Q: What is the starting design, and how does it sit on its target?

The target is a DUF7668 domain-containing protein from the Microgenomates group: MLIALDQTVAEKIESAIRSIENELVNENYEKVVALTKDSRLTAKDVETALKNYSGKVTVAPGRVFDILEAIEISNFNPKAWAIDYDLWIDGKRSDLTLSLTVSFVGDETISSINNLHIL

The starting binder is: MRREVYEQIKSEMVKALKQGKDESSLEEFEKRAKEILSKNGLENDPEFQYTIEDMLDILRIVFSQ

The two are predicted to dock like this:
């Protein structure tokens, strides 16, 4: 649960997810990947996953972050959190899930996309 | 059910992260994850195979450090 984390960590994770979400809403798939480091998916992979899914990505309501789970990978260097974020499609929560890892190096938030998949 | 199966496998990864100490923890995770897939008829599903390999890669890094 994001609300169980330090407030600064939770805010940074939410901000990282929102940055990716907004570029997905705008269909800027190159920018989605450019926001990340060492992602397992290319911009084409992200585009393909969304084109195979009916509808358009929309911004999720803020309350989703109240219940969002973040798994701490505490022995990872740098320390990281694994997150599964359900995209919202046409204003409704979908089964198309963005799996990502978020870590912090100094003041920098680093995101990596592990998968974009139907769950 | 894909979501339910995914959550069960994720629970096994969380156990390994919290309680694991070495390579035997990776072996136990992989065994339990494959049992979950087999019980659900998903042992040959390529997305779940990818998911397990991704989780194993994370666990290998954690336990090699």
């Amino acid at each position: 649960m994001l609300i169980a984390l330090d407030q600064t960590v939770a805010e940074k994770i939410e901000s990282a997810i929102r940055s990716i979400e907004n570029e997905l809403v705008n269909e800027n798939y190159e920018k989605v990947v450019a926001l990340t480091k060492d992602s397992r998916l290319t911009a084409k992979d992200v585009e393909t996953a969304l084109k195979n899914y009916s509808g358009k990505v929309t911004v999720a309501p803020g309350r989703v972050f109240d219940i969002l789970e973040a798994i701490e990978i505490s022995n990872f260097n740098p320390k990281a959190w694994a997150i599964d974020y359900d995209l919202w499609i046409d204003g409704k929560r979908s089964d198309l899930t963005l799996s990502l890892t978020v870590s912090f190096v100094g003041d920098e938030t680093i995101s990596s996309i592990n998968n974009l998949h139907i769950l | 059910m894909r979501r339910e199966v995914y959550e069960q496998i994720k629970s096994e990864m969380v156990k390994a992260l919290k309680q694991g100490k070495d390579e035997s923890s990776l072996e136990e995770f992989e065994k339990r994850a494959k049992e979950i897939l087999s019980k659900n008829g998903l042992e040959n599903d390529p997305e779940f195979q990818y998911t397990i390999e991704d989780m194993l890669d994370i666990l290998r890094i954690v336990f090699s450090q």

A: Binder helices 1 and 3 lie across the target's strands and neighbouring loops. Helix 1 faces target D84, D86, I71 and L119, while helix 3 faces R40, N115 and I73. All structures and effects here are computed by prediction, not measured.

Q: What does R3D/E47D do?

A: It ranks worse than the start. In helix 1, binder R3 makes a salt bridge with target D86 and a hydrogen bond to T97; in helix 3, E47 bonds to target N115. The variant has no reliable pose. Aspartate may repel D86, but the mutations' effects cannot be separated.

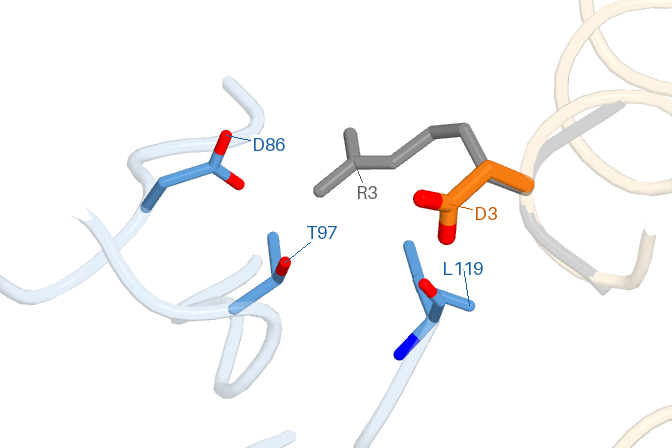
R3D overlaid on the earlier pose near target D86, T97 and L119, with the old side chain gray, the new one orange and target residues blue. Throughout, dashed lines are the polar contacts of just the one model drawn; the discussion ignores those that don't recur across predictions.

Q: And Y6S, in helix 1?

A: Computed binding goes down. The tyrosine hydrogen-bonds to target D84 and rests against H117 and L119. The variant's placement is uncertain, but serine is probably too small to fill that space.

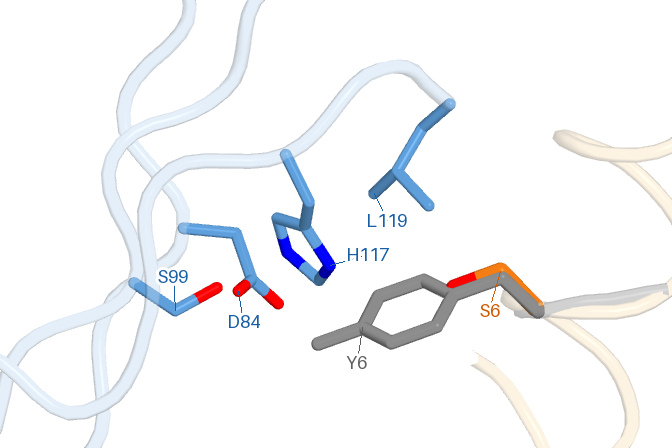
Y6S overlaid on the earlier pose, with target D84, S99, H117 and L119.

Q: What about Y50F/D54N, in helix 3?

A: Predicted affinity is far higher, making this the running best. F50 gives up tyrosine's hydrogen bond to the target N114 backbone, keeps touching R40 and N115, and adds L41. N54 trades a salt bridge with R40 for a bond to that same backbone. The pair may divide nonpolar and polar duties better, though neither mutation is tested alone.

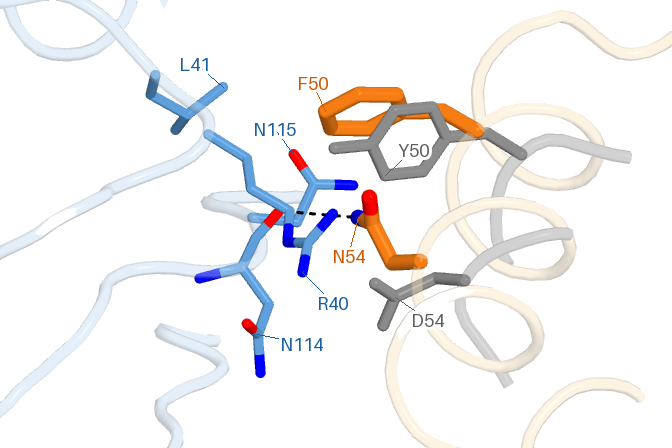
Y50F/D54N with target R40, L41, N114 and N115.

Q: How does K10H/E47H compare with that?

A: It ranks far worse. Binder K10, in helix 1, forms salt bridges with target E69 and D84, and E47 bonds to N115. Shorter, mostly neutral histidine may replace lysine poorly, but with paired mutations and no dependable pose, the cause stays open.

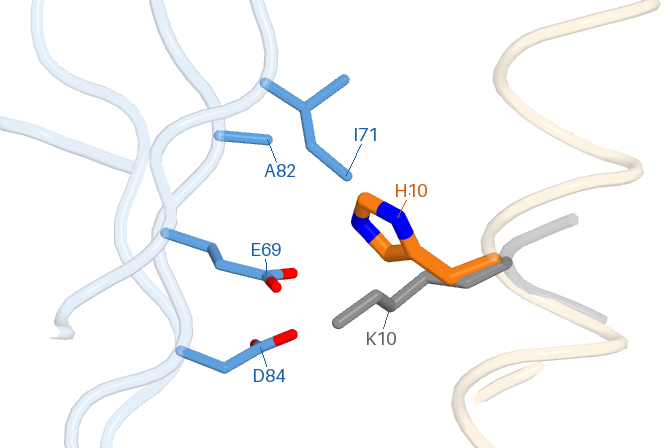
K10H with target E69, I71, A82 and D84.

Q: And K10R/F50M?

A: Computed binding drops sharply. R10 keeps lysine's salt bridges, whereas M50 loses target L41, and the bond from binder N54 to the N114 backbone disappears. That suggests trouble around position 50, without clearing the arginine.

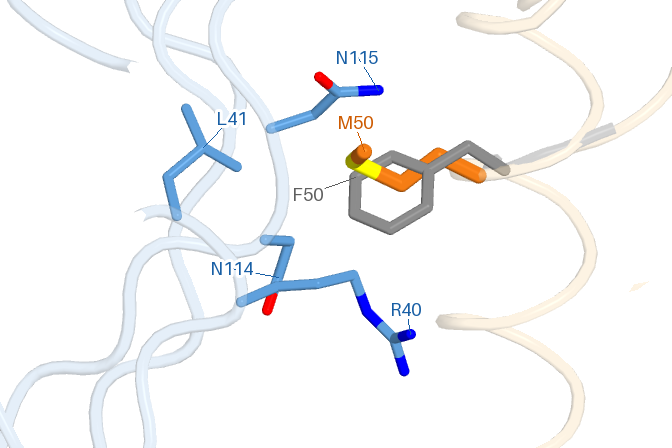
F50M with target R40, L41, N114 and N115.

Q: What happens with E47N?

A: It ranks better and joins Y50F/D54N in the running best. Glutamate bonds to target N115, while asparagine bonds to both N115 and H117. An amide can donate and accept hydrogen bonds, which plausibly suits these polar strand residues.

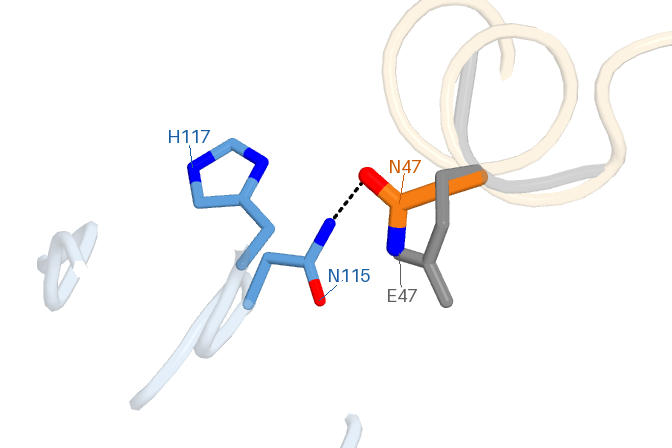
E47N with target N115 and H117.

Q: And next door, F48W?

A: Predicted affinity is much lower. Either ring only grazes target L119, but binder R2 loses its bond to the I118 backbone and N47 its bond to N115. The larger ring may displace its neighbours.

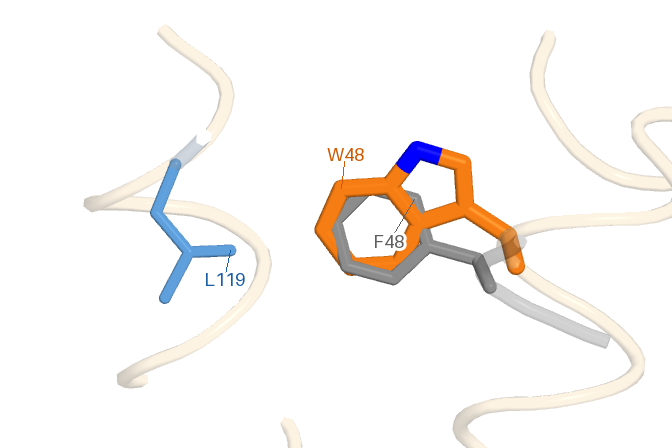
F48W with target L119.

Q: How does R2V, early in helix 1, fare?

A: The variant ranks worse. Valine still touches target L119 but cannot make arginine's hydrogen bond to the I118 backbone. Binder N47 also lets go of N115.

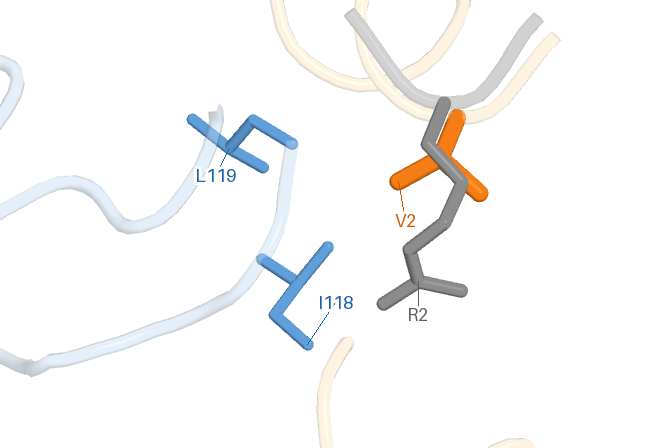
R2V with target I118 and L119.

Q: What about R2I/V62T?

A: Computed binding is about unchanged, so the running best stays. I2 loses the same bonds as valine did, so their loss alone does not explain that decline. At the end of helix 3, T62 leaves target N75 and F76 and just brushes I73. Isoleucine's extra bulk or the threonine might compensate.

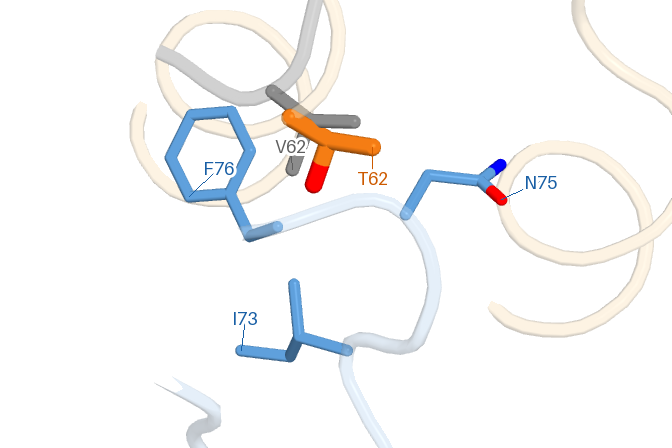
V62T with target I73, N75 and F76.

Q: And K10R/D57E?

A: It ranks far worse, with no trustworthy pose. In the running best, binder K10 pairs with target D84, and D57 in helix 3 with target R40. Both charges are preserved, so side-chain shape may matter. K10R has now featured in two steep declines, though never alone.

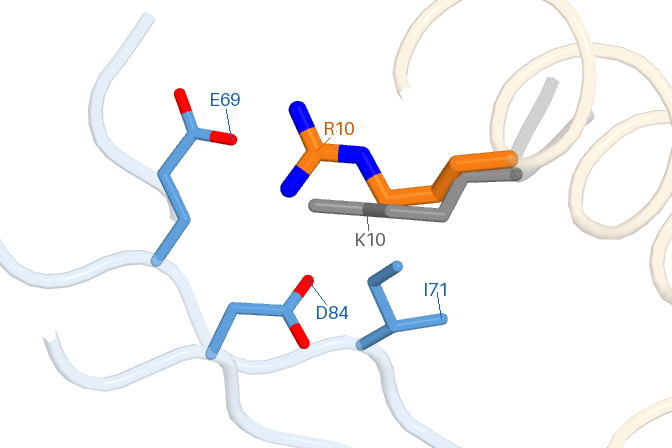
K10R with target E69, I71 and D84.

Q: What does R3F do?

A: Predicted affinity is far lower. Arginine pairs with target D86, bonds to T97 and lies against L119, despite the like charge of target R93 nearby. The new pose is uncertain, but phenylalanine can supply neither polar interaction.

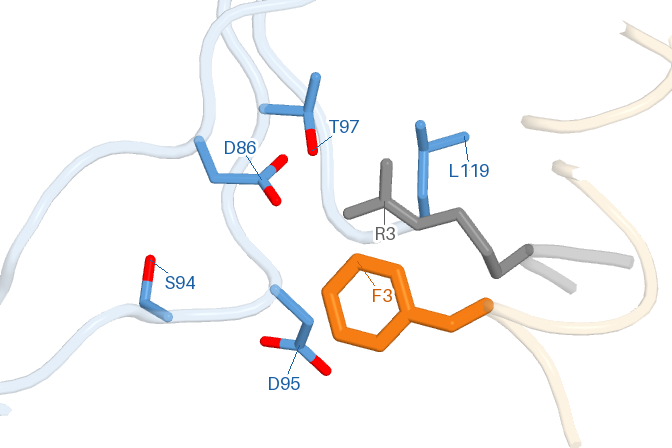
R3F with target D86, S94, D95, T97 and L119.

Q: And R3I?

A: Computed binding again falls steeply, without a reliable placement. Aromatic and branched side chains both fare poorly, suggesting that greasy contact with target L119 cannot replace arginine's charge and hydrogen bonding.

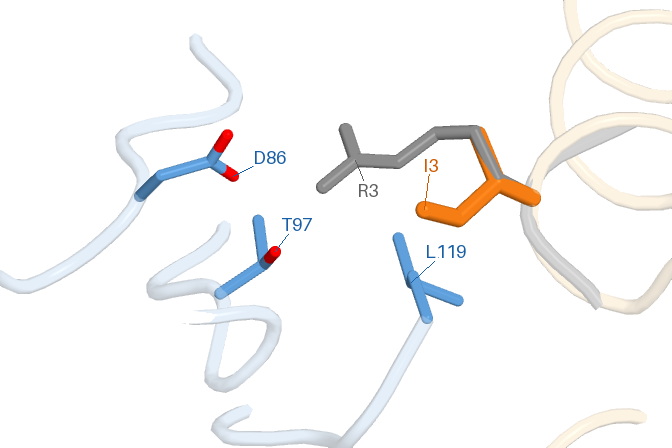
R3I overlaid on the earlier pose, with target D86, T97 and L119.

Q: How about Y6N/T51Y?

A: This ranks much worse. Binder Y6 bonds to target D84 and S99, whereas N6 hardly reaches D84 or L119. From helix 3, Y51 takes over contact with D84 and L119, but binder R3 loses T97 and L119. A tyrosine there seems not to substitute for Y6, although the pairing clouds the cause.

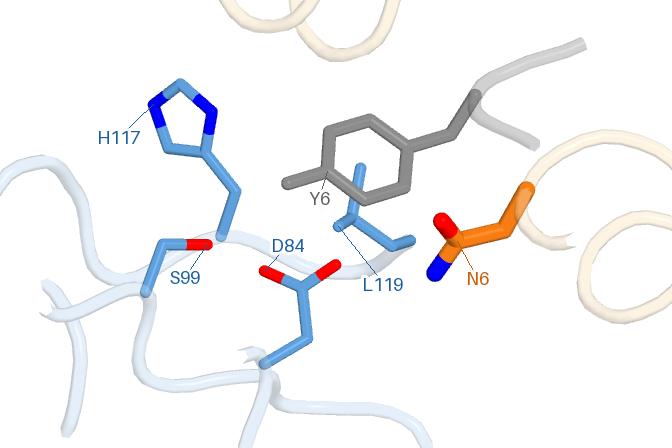
Y6N with target D84, S99, H117 and L119.

Q: What does T51D give?

A: Computed binding goes up, and the mutation is carried into the running best. Threonine only skims target N115 and H117; aspartate hydrogen-bonds to both, probably because its carboxylate is well placed to accept from them. Binder R2 gains a bond to H117, and N47 now holds N115 through its backbone.

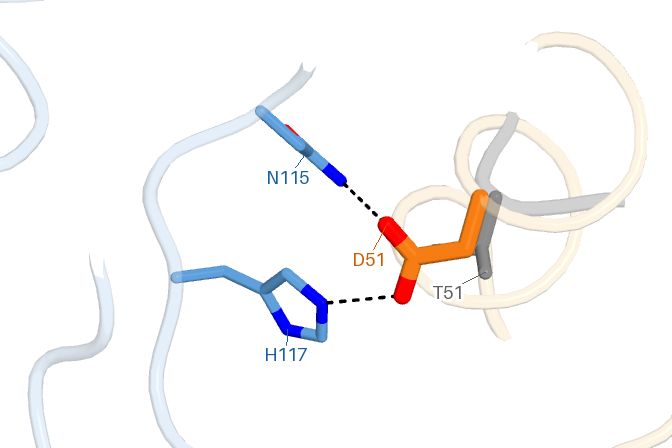
T51D with target N115 and H117.

Q: And K10L?

A: Predicted affinity is lower. Leucine keeps the contact with target I71 but forfeits the salt bridge to D84. Binder L17 newly meets target I73, apparently too little to make up for the charge.

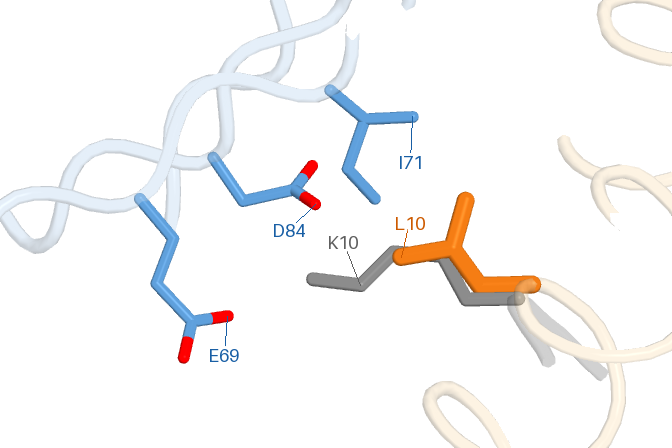
K10L with target E69, I71 and D84.

Q: What about F50R?

A: It ranks about level and is not kept. Arginine preserves contact with target R40, L41 and N115 and adds a bond to N115, while binder N54 loses its bonds to R40 and N114. These may cancel, and a ring appears dispensable here.

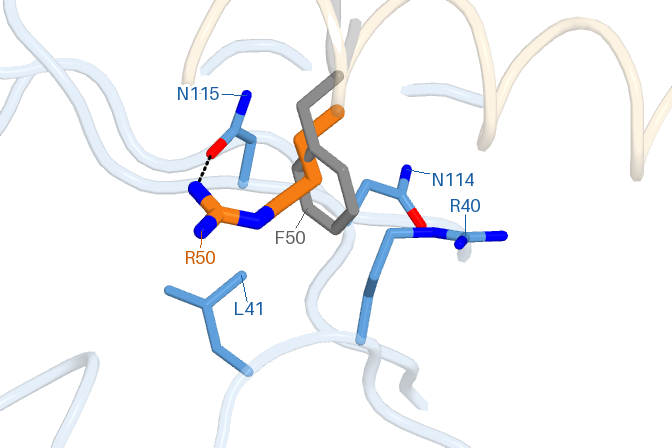
F50R with target R40, L41, N114 and N115.

Q: And I61V, late in helix 3?

A: Computed binding hardly moves, so isoleucine stays. Valine sits more closely against target F76, but binder N54 loses its bond to the N114 backbone. This edge seems to tolerate a slightly smaller side chain.

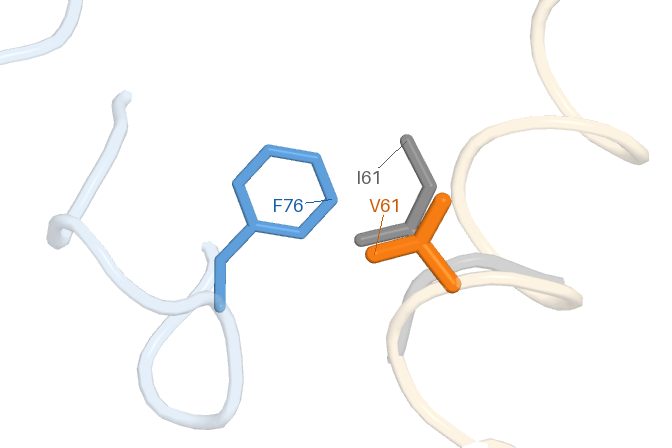
I61V with target F76.

Q: Which design is best overall?

A: The one carrying E47N/Y50F/T51D/D54N, which ranks far better than the start and has a confidently predicted interface.

Its sequence is: MRREVYEQIKSEMVKALKQGKDESSLEEFEKRAKEILSKNGLENDPNFQFDIENMLDILRIVFSQ

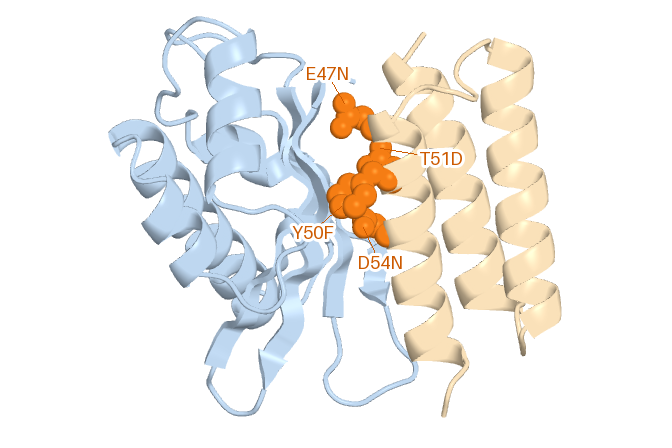
The final complex, with the target pale blue, the binder pale orange and side chains that differ from the start as orange spheres.

Q: What does this target want from a binder?

A: On binder helix 1, the predictions favor R3 for target D86 and T97, a large Y6 over D84 and L119, and K10 beside D84 and I71. They disfavor nonpolar replacements at positions 3 and 10, a small residue at 6, and valine in place of R2.

On helix 3, they favor compact polar side chains: N47 and D51 at target N115 and H117, and N54 at R40 and N114. Position 50 does well with phenylalanine or arginine, both reaching target L41, while position 48 prefers phenylalanine to bulkier tryptophan. Binder D57 pairs with target R40, and V14 and I58 cover target I71 and I73, though none of these is tested alone. Positions 61 and 62 appear more forgiving.